The target was a bacterial DUF3224 domain-containing protein.

Target sequence: MNHASGVFDVRLTPEPGEFPLARRLDKRYHGPLDAVGEGRMLSFVSPVPGSAGYVAIERVVGRLDGREGSFVLQHHGVMERGQPRLEVLVVPDSGTGALAGLAGRLDIRIEPDGRHVYALDYTLEDLPR

Starting nanobody, numbered sequentially along the chain: EVQLVESGGGLVQPGGSLTLSCAASGSFSDLYQMAWYRQAPGKKRELVAGIVDETNTAYMDSVKGRFTISRDNAKNSVYLQMNSLRAEDTAVYYCTASKLDLPYLADAQYWGQGTLVTVSS

Here is the predicted structure of the unmutated complex.
């Protein structure tokens, strides 16, 4: 099991429609994951404070621990009255280039200083090439 | 930082009506959810009504049909129209606003200082 952590930036651009809320997702990952992410996010915000949910599909292109390639992340996030639960997984067999065979999960947290941190736990299948 | 100021509380007889108002300082476009909570002496604080927009509201069962939550985005304000008031509606009413950052699953929640509603003969 390999581990990579760093900071990231995100920008959401609204798309037309009232339901579900749709946004383009653009990310910049820094550190061992040196990459850009692009995707779409669908969400609903409950009128009960602190309760909401989202799903997203995000393609990440760049380098992971020096390996060049791309992969796809699947997001499933919920908040229940302020309590977050998040699952971000590498979509099976989505890795390309030197990231072929990538499997993993990504965690997100907010540091006390406001920085947004990713932590990627991953494996690479050894493929004959 | 967001500051919330409630007004409109007071003494009213059973069956009467009051309108509570809450003004938020700061940009209203940054506030995604607004709500009213209440707390009676010796009771737990409870959600009364919440709103995202006019088609996305929630009410506690005991106030459905009597209370109406609304918001005015131009004035950064939320309102609670309270009709057919009962003694058990006596409480301090608090305005809240929540700013959700879904990609980071973060929640910043702001509270007013409260306004007292007393329903009594």
């Amino acid at each position: 099991m390999n581990h990579a952590s760093g900071v990231f930036d995100v920008r959401l651009t609204p798309e037309p429609g009232e339901f579900p809320l749709a946004r383009r997702l653009d990310k910049r990952y820094h550190g061992p994951l040196d990459a850009v992410g692009e995707g779409r996010m669908l969400s609903f915000v409950s009128p009960v404070p602190g309760s909401a949910g989202y799903v997203a599909i995000e393609r990440v292109v760049g380098r992971l621990d020096g390996r060049e390639g791309s992969f796809v992340l699947q997001h499933h996030g919920v908040m229940e009255r302020g309590q977050p639960r998040l699952e971000v997984l590498v979509v099976p067999d989505s890795g390309t280039g030197a990231l072929a065979g990538l499997a993993g999960r990504l965690d997100i947290r907010i540091e006390p200083d406001g920085r947004h941190v990713y932590a990627l736990d991953y494996t690479l299948e050894d493929l004959p090439r | 930082e967001v500051q919330l100021v409630e007004s409109g509380g007071g003494l009213v007889q059973p069956g009467g009506s009051l309108t509570l108002s809450c003004a938020a300082s700061g940009s209203f476009s940054d506030l995604y959810q607004m709500a009213w909570y209440r707390q009676a002496p010796g009771k737990k604080r409870e959600l009364v009504a919440g709103i995202v927009d006019e088609t996305n509201t929630a009410y506690m069962d005991s106030v459905k049909g009597r209370f109406t939550i609304s918001r005015d985005n131009a004035k950064n304000s939320v309102y609670l129209q309270m009709n057919s008031l009962r003694a058990e509606d006596t409480a301090v009413y608090y305005c809240t606003a929540s700013k959700l950052d879904l990609p980071y699953l973060a929640d910043a929640q702001y509270w007013g200082q409260g306004t007292l509603v007393t329903v009594s003969s």

All structures and binding outcomes here were computed, and none was measured.

## Candidate 1: Asp107 to Met

Mutating the nanobody's Asp107 to Met was predicted to be strongly deleterious. This CDR3 aspartate had only grazed the target's Gly50 and Met79, too little to explain why the mutant could not be placed reliably.

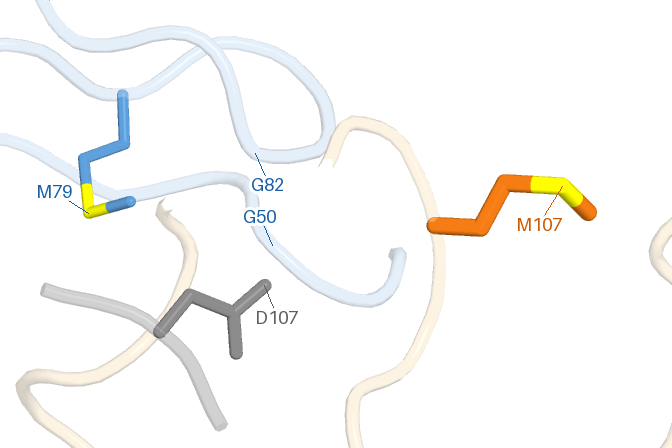
Asp107 (gray) to Met (orange), overlaid on the earlier pose, with target Gly50, Met79 and Gly82 in blue. Each close-up shows one of several predicted models, with close polar atoms joined by dashes; some don't hold up in repeat predictions, and the text doesn't count them.

## Candidate 2: Asp107 to Leu

Asp107 to Leu was also predicted to be highly deleterious. Another hydrophobic replacement near target Gly50 and Met79 left the binding mode uncertain, again without a clear cause.

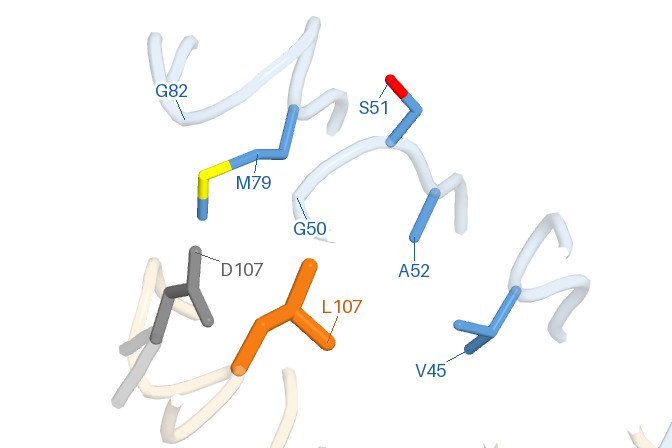
Asp107 to Leu, with target Gly50, Met79 and Gly82.

## Candidate 3: Val52 to Tyr, Gln109 to Tyr

Together, Val52 to Tyr and Gln109 to Tyr were predicted to be severely deleterious. Val52, in CDR2, had rested against target Val45 and Pro47, while Gln109, in CDR3, had brushed target Pro49. No convincing complex emerged, perhaps because one or both rings were too bulky.

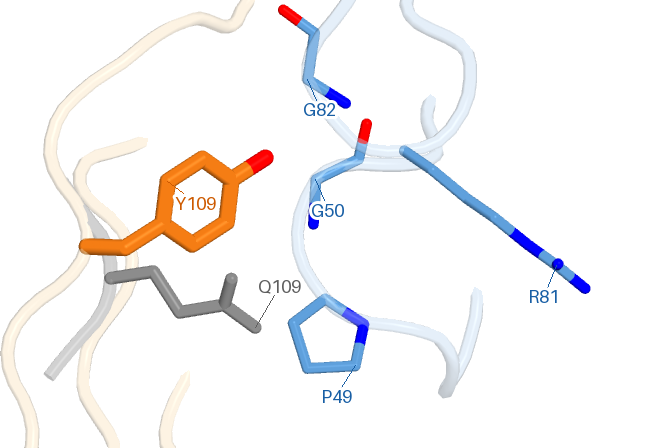
Gln109 to Tyr, with target Pro49, Gly50, Arg81 and Gly82.

## Candidate 4: Gln33 to Tyr, Asp101 to Leu

The prediction for Gln33 to Tyr with Asp101 to Leu was strongly deleterious. In CDR1, Gln33 had lain against target Val45 and Pro49 and hydrogen-bonded to the target backbone at Ser46, Val48 and Gly50. CDR3's Asp101 had scarcely reached target His116. The mutant had no dependable pose, plausibly for want of the glutamine's bonds, though neither mutation was tested alone.

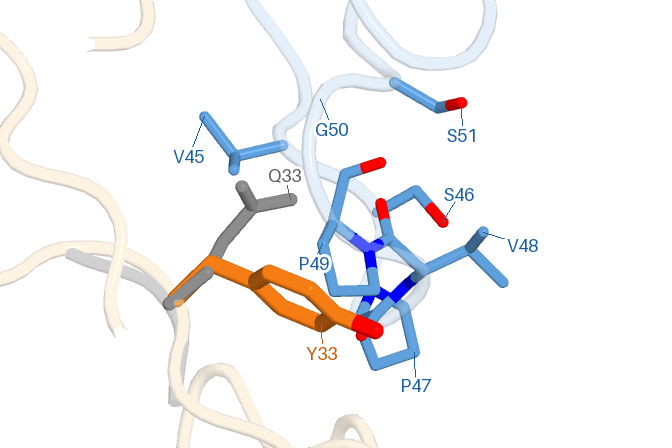
Gln33 to Tyr, overlaid on the earlier pose, with target Val45 through Ser51.

## Candidate 5: Gln33 to Ile, Leu100 to Phe

Pairing Gln33 to Ile with Leu100 to Phe was predicted to be highly deleterious, and the nanobody's placement became uncertain. Isoleucine cannot form glutamine's side-chain hydrogen bonds, and phenylalanine may have fitted poorly where CDR3's Leu100 had met target Val45 and Met79. Either could have been responsible.

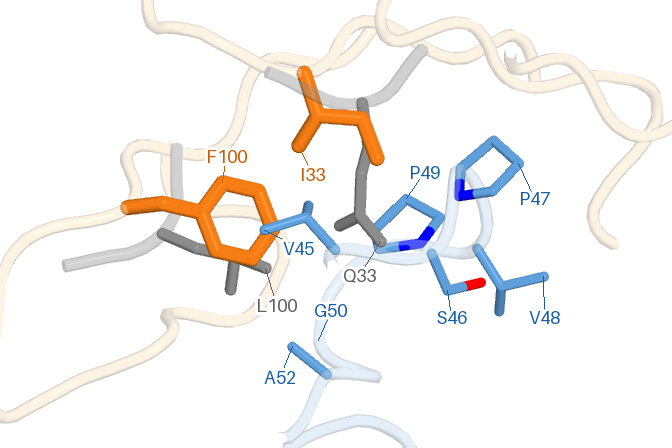
Gln33 to Ile and Leu100 to Phe, with target Val45 through Gly50.

## Candidate 6: Gly50 to Val

Changing the nanobody's Gly50 to Val was predicted to be strongly deleterious. This CDR2 glycine had sat just within reach of target Pro47. Valine yielded no credible complex, suggesting little room for a side chain.

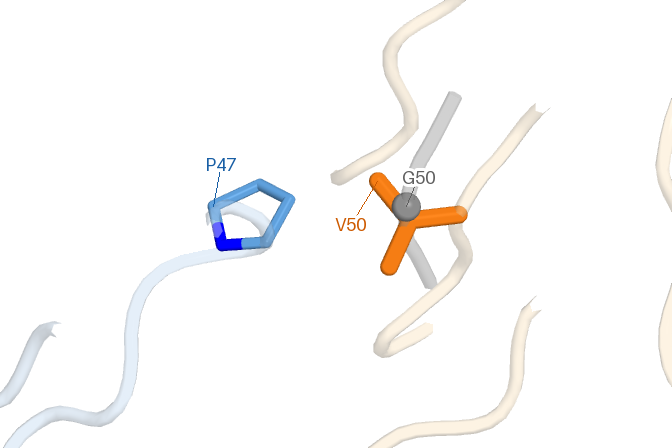
Nanobody Gly50 to Val, with target Pro47.

## Candidate 7: Ser98 to Thr

Ser98 to Thr was predicted to be beneficial. The CDR3 serine had skimmed target Pro49, and threonine lightly reached target Gly50 as well, while the nanobody's Asp107 settled against target Met79. The extra methyl group may have filled a small gap or steadied the loop. This candidate replaced the starting sequence as the working design.

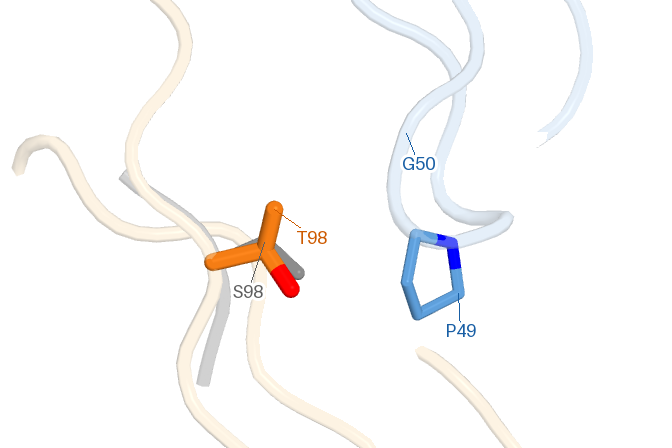
Ser98 to Thr, with target Pro49 and Gly50.

## Candidate 8: Val52 to Ala, Leu105 to Ile

Val52 to Ala plus Leu105 to Ile was predicted to be deleterious. Alanine kept contact with target Val45 but lost Pro47. In CDR3, Leu105 had covered target Tyr54, Gly77 through Met79 and Pro84 through Leu86, whereas isoleucine, which branches nearer the backbone, retained only Met79 and Pro84. Thinner packing at either site could explain the result.

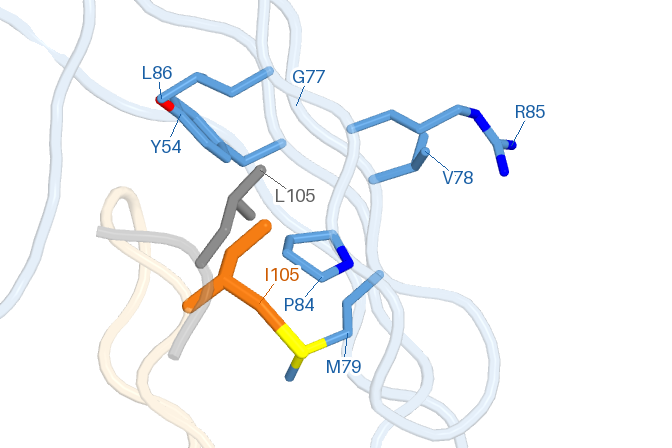
Leu105 to Ile, with target Tyr54, Met79, Pro84 and Leu86.

## Candidate 9: Gly50 to Phe

Mutating the nanobody's Gly50 to Phe was predicted to be severely deleterious. As with valine, no reliable pose was found, reinforcing the idea that space near target Pro47 was tight.

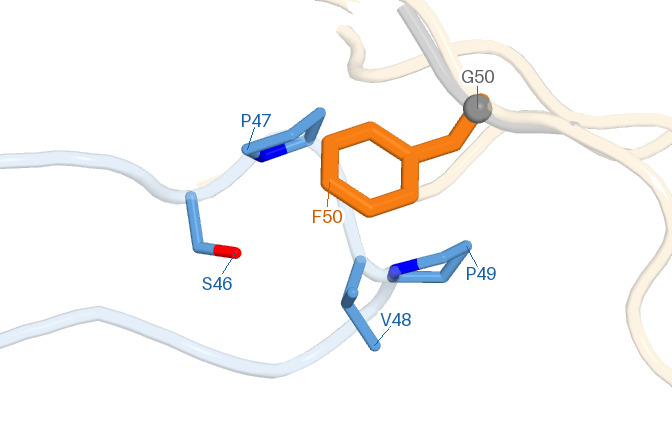
Nanobody Gly50 to Phe, overlaid on the earlier pose, with target Ser46 through Pro49.

## Candidate 10: Leu100 to Thr

For Leu100 to Thr, the predicted effect was deleterious. Leucine had leaned on target Val45 and Met79, but threonine made no lasting contact, and the nanobody's Asp107 lost its packing against Met79 too. A shorter, more polar side chain probably served this greasy surface less well.

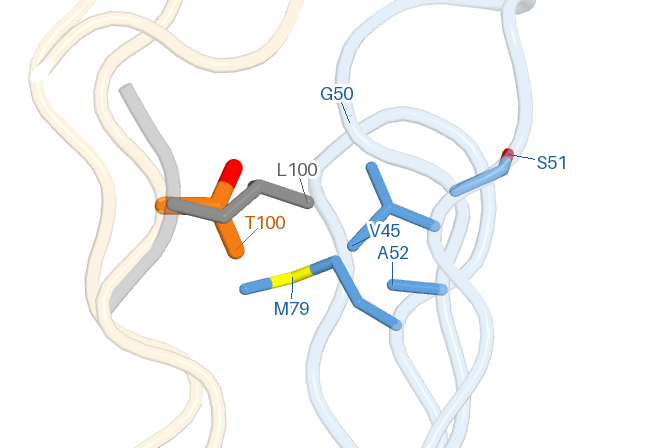
Leu100 to Thr, with target Val45, Ala52 and Met79.

## Candidate 11: Tyr104 to His, Leu105 to Met

Tyr104 to His with Leu105 to Met was predicted to be neutral, so neither CDR3 mutation was kept. Histidine preserved tyrosine's contacts with target Phe8, Val10, Ile110 and His116, losing Ile108. Methionine covered leucine's patch apart from target Arg85. A different ring and a flexible hydrophobic chain apparently did much the same jobs.

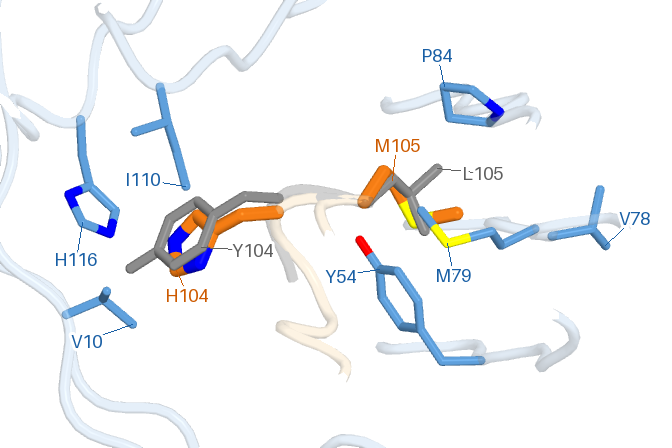
Tyr104 to His and Leu105 to Met, with target Val10, Tyr54, Met79, Ile110 and His116.

## Candidate 12: Thr98 to Val, Asp107 to Lys

The combination of Thr98 to Val and Asp107 to Lys was likewise predicted to be neutral. Valine pressed more closely on target Pro49, and lysine reached target Gly82 as well as Met79, but the nanobody's Leu100 lost its packing against Met79. These shifts may have cancelled out, and the working design stayed unchanged.

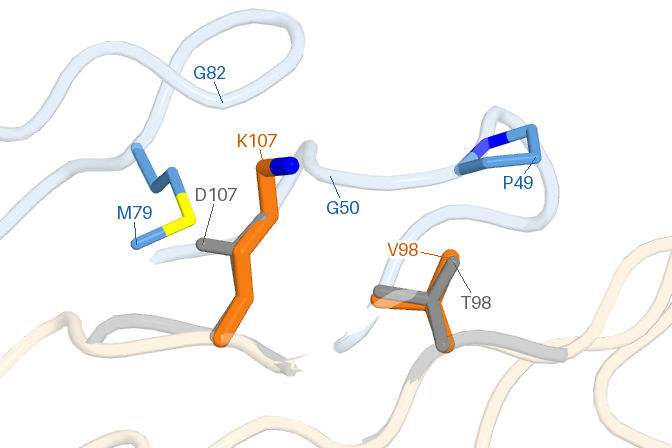
Thr98 to Val and Asp107 to Lys, with target Pro49, Gly50, Met79 and Gly82.

## Candidate 13: Leu105 to Met, Asp107 to Met

Leu105 to Met and Asp107 to Met were jointly predicted to be beneficial, and both entered the working design. Met105 kept most of leucine's patch, giving up target Met79 and Arg85, while position 107 shifted from target Met79 to Gly82. Nearby, the nanobody's Tyr104 gained a hydrogen bond to target Val10's backbone, although its Pro103 lost a backbone bond to target Tyr54.

These trades did not clearly explain the gain. Asp107 to Met alone had been predicted to be strongly deleterious in the starting nanobody, so its effect seemed to depend on Thr98, Met105 or both.

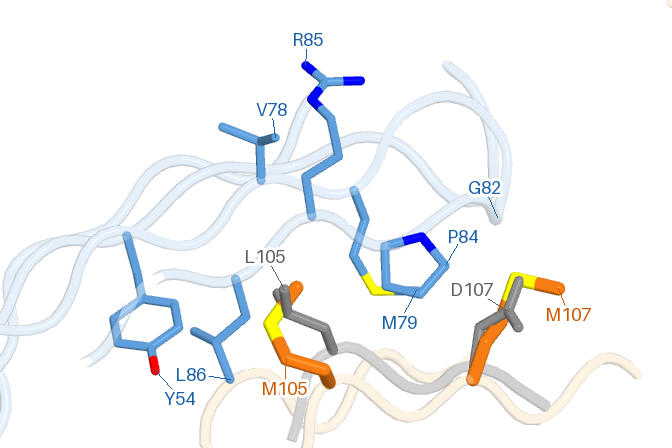
Leu105 to Met and Asp107 to Met, with target Tyr54, Met79, Gly82 and Leu86.

## Candidate 14: Ala106 to Tyr

Ala106 to Tyr was predicted to be highly deleterious. The CDR3 alanine had grazed target Met79 and His116, and tyrosine merely brushed Met79. Among other shifts, the nanobody's Gln33 lost a hydrogen bond to target Ser51's backbone. The rigid ring may have disturbed the interface while adding little itself.

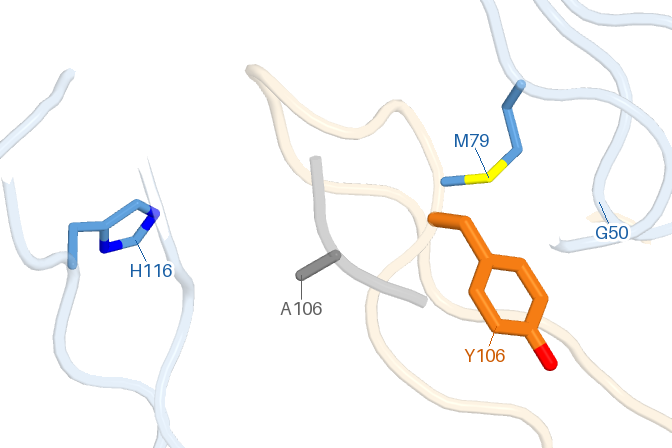
Ala106 to Tyr, with target Gly50, Met79 and His116.

## Candidate 15: Thr98 to Leu

Taking Thr98 to Leu was predicted to be deleterious. Leucine made fuller contact with target Pro49 and Gly50, but the nanobody's framework Leu47 lost its packing against target Val48. The larger side chain may have nudged that target loop aside.

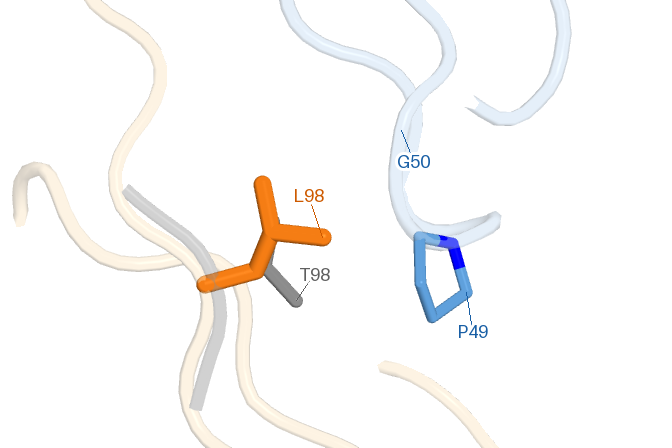
Thr98 to Leu, with target Pro49 and Gly50.

## Candidate 16: Glu54 to Pro

Glu54 to Pro was predicted to be neutral and was not retained. Neither residue at this CDR2 position engaged the target consistently, which probably explained the tolerance.

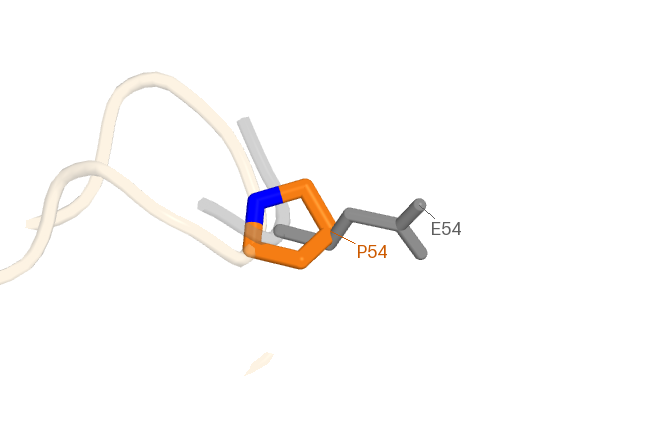
Glu54 to Pro, with no target residue near enough to draw.

## Candidate 17: Pro103 to Leu, Ala106 to Lys

Combining Pro103 to Leu with Ala106 to Lys was predicted to be beneficial, and both CDR3 mutations were kept. Proline had contacted target Val10, Leu12 and Met41. Leucine instead lay against target Val10 and Ile108, its backbone hydrogen-bonding to target Tyr54. Lysine only skimmed target Met79 and Ile110, while the nanobody's Leu100 and Leu102 gained packing against target Val45. Removing proline's constraint may have let the loop reseat, but neither mutation was isolated.

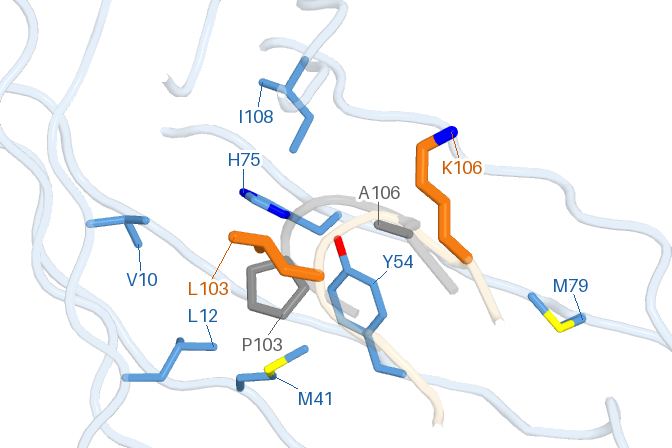
Pro103 to Leu and Ala106 to Lys, with target Val10, Tyr54, Met79 and Ile108.

## Candidate 18: Tyr104 to Asp

Tyr104 to Asp was predicted to be strongly deleterious. Aspartate preserved the packing against target Ile110 and His116 and the hydrogen bond to His116, but lost target Ile108 and Arg109. The backbone bond from the nanobody's Leu103 to target Tyr54 also disappeared. A small, charged group was probably a poor substitute for a ring on this largely hydrophobic patch.

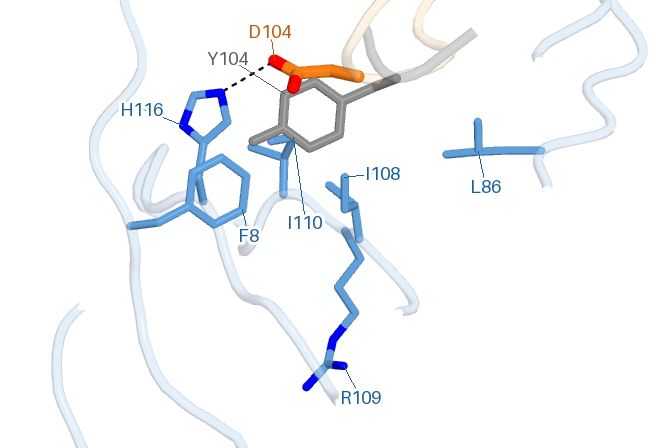
Tyr104 to Asp, with target Ile108, Arg109, Ile110 and His116.

## What the predictions favored

Candidate 17 was the best overall, with a confidently modelled interface and a large predicted improvement over the start. It carried Ser98 to Thr, Pro103 to Leu, Leu105 to Met, Ala106 to Lys and Asp107 to Met.

Final nanobody: EVQLVESGGGLVQPGGSLTLSCAASGSFSDLYQMAWYRQAPGKKRELVAGIVDETNTAYMDSVKGRFTISRDNAKNSVYLQMNSLRAEDTAVYYCTATKLDLLYMKMAQYWGQGTLVTVSS

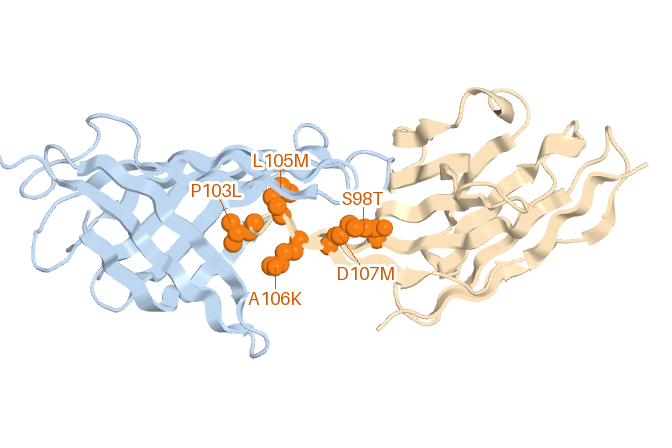
The final complex, with the target pale blue, the nanobody pale orange and its mutated side chains as orange spheres.

Along the target's Val45 through Ser51, the predictions favored backbone hydrogen bonds from the nanobody's Gln33 and Asn56, surrounded by packing from its Ala35, Tyr37, Leu47, Val52 and Ala58. Compact residues suited the nearby nanobody positions: glycine at 50 and threonine at 98.

Across the target's strands, they favored a largely hydrophobic CDR3. That meant leucines at 100 and 102 against target Val45, leucine at 103 against Val10 and Ile108, a ring at 104 against Ile110 and His116, and methionine or leucine at 105 against Tyr54 and Leu86. Methionine at 107 was favored only alongside other mutations.

In the nanobody, the predictions argued against enlarging Gly50, leucine at 98, threonine at 100, aspartate at 104 and tyrosine at 106. Replacing Gln33 or Val52 also looked risky, though that evidence came only from paired mutations.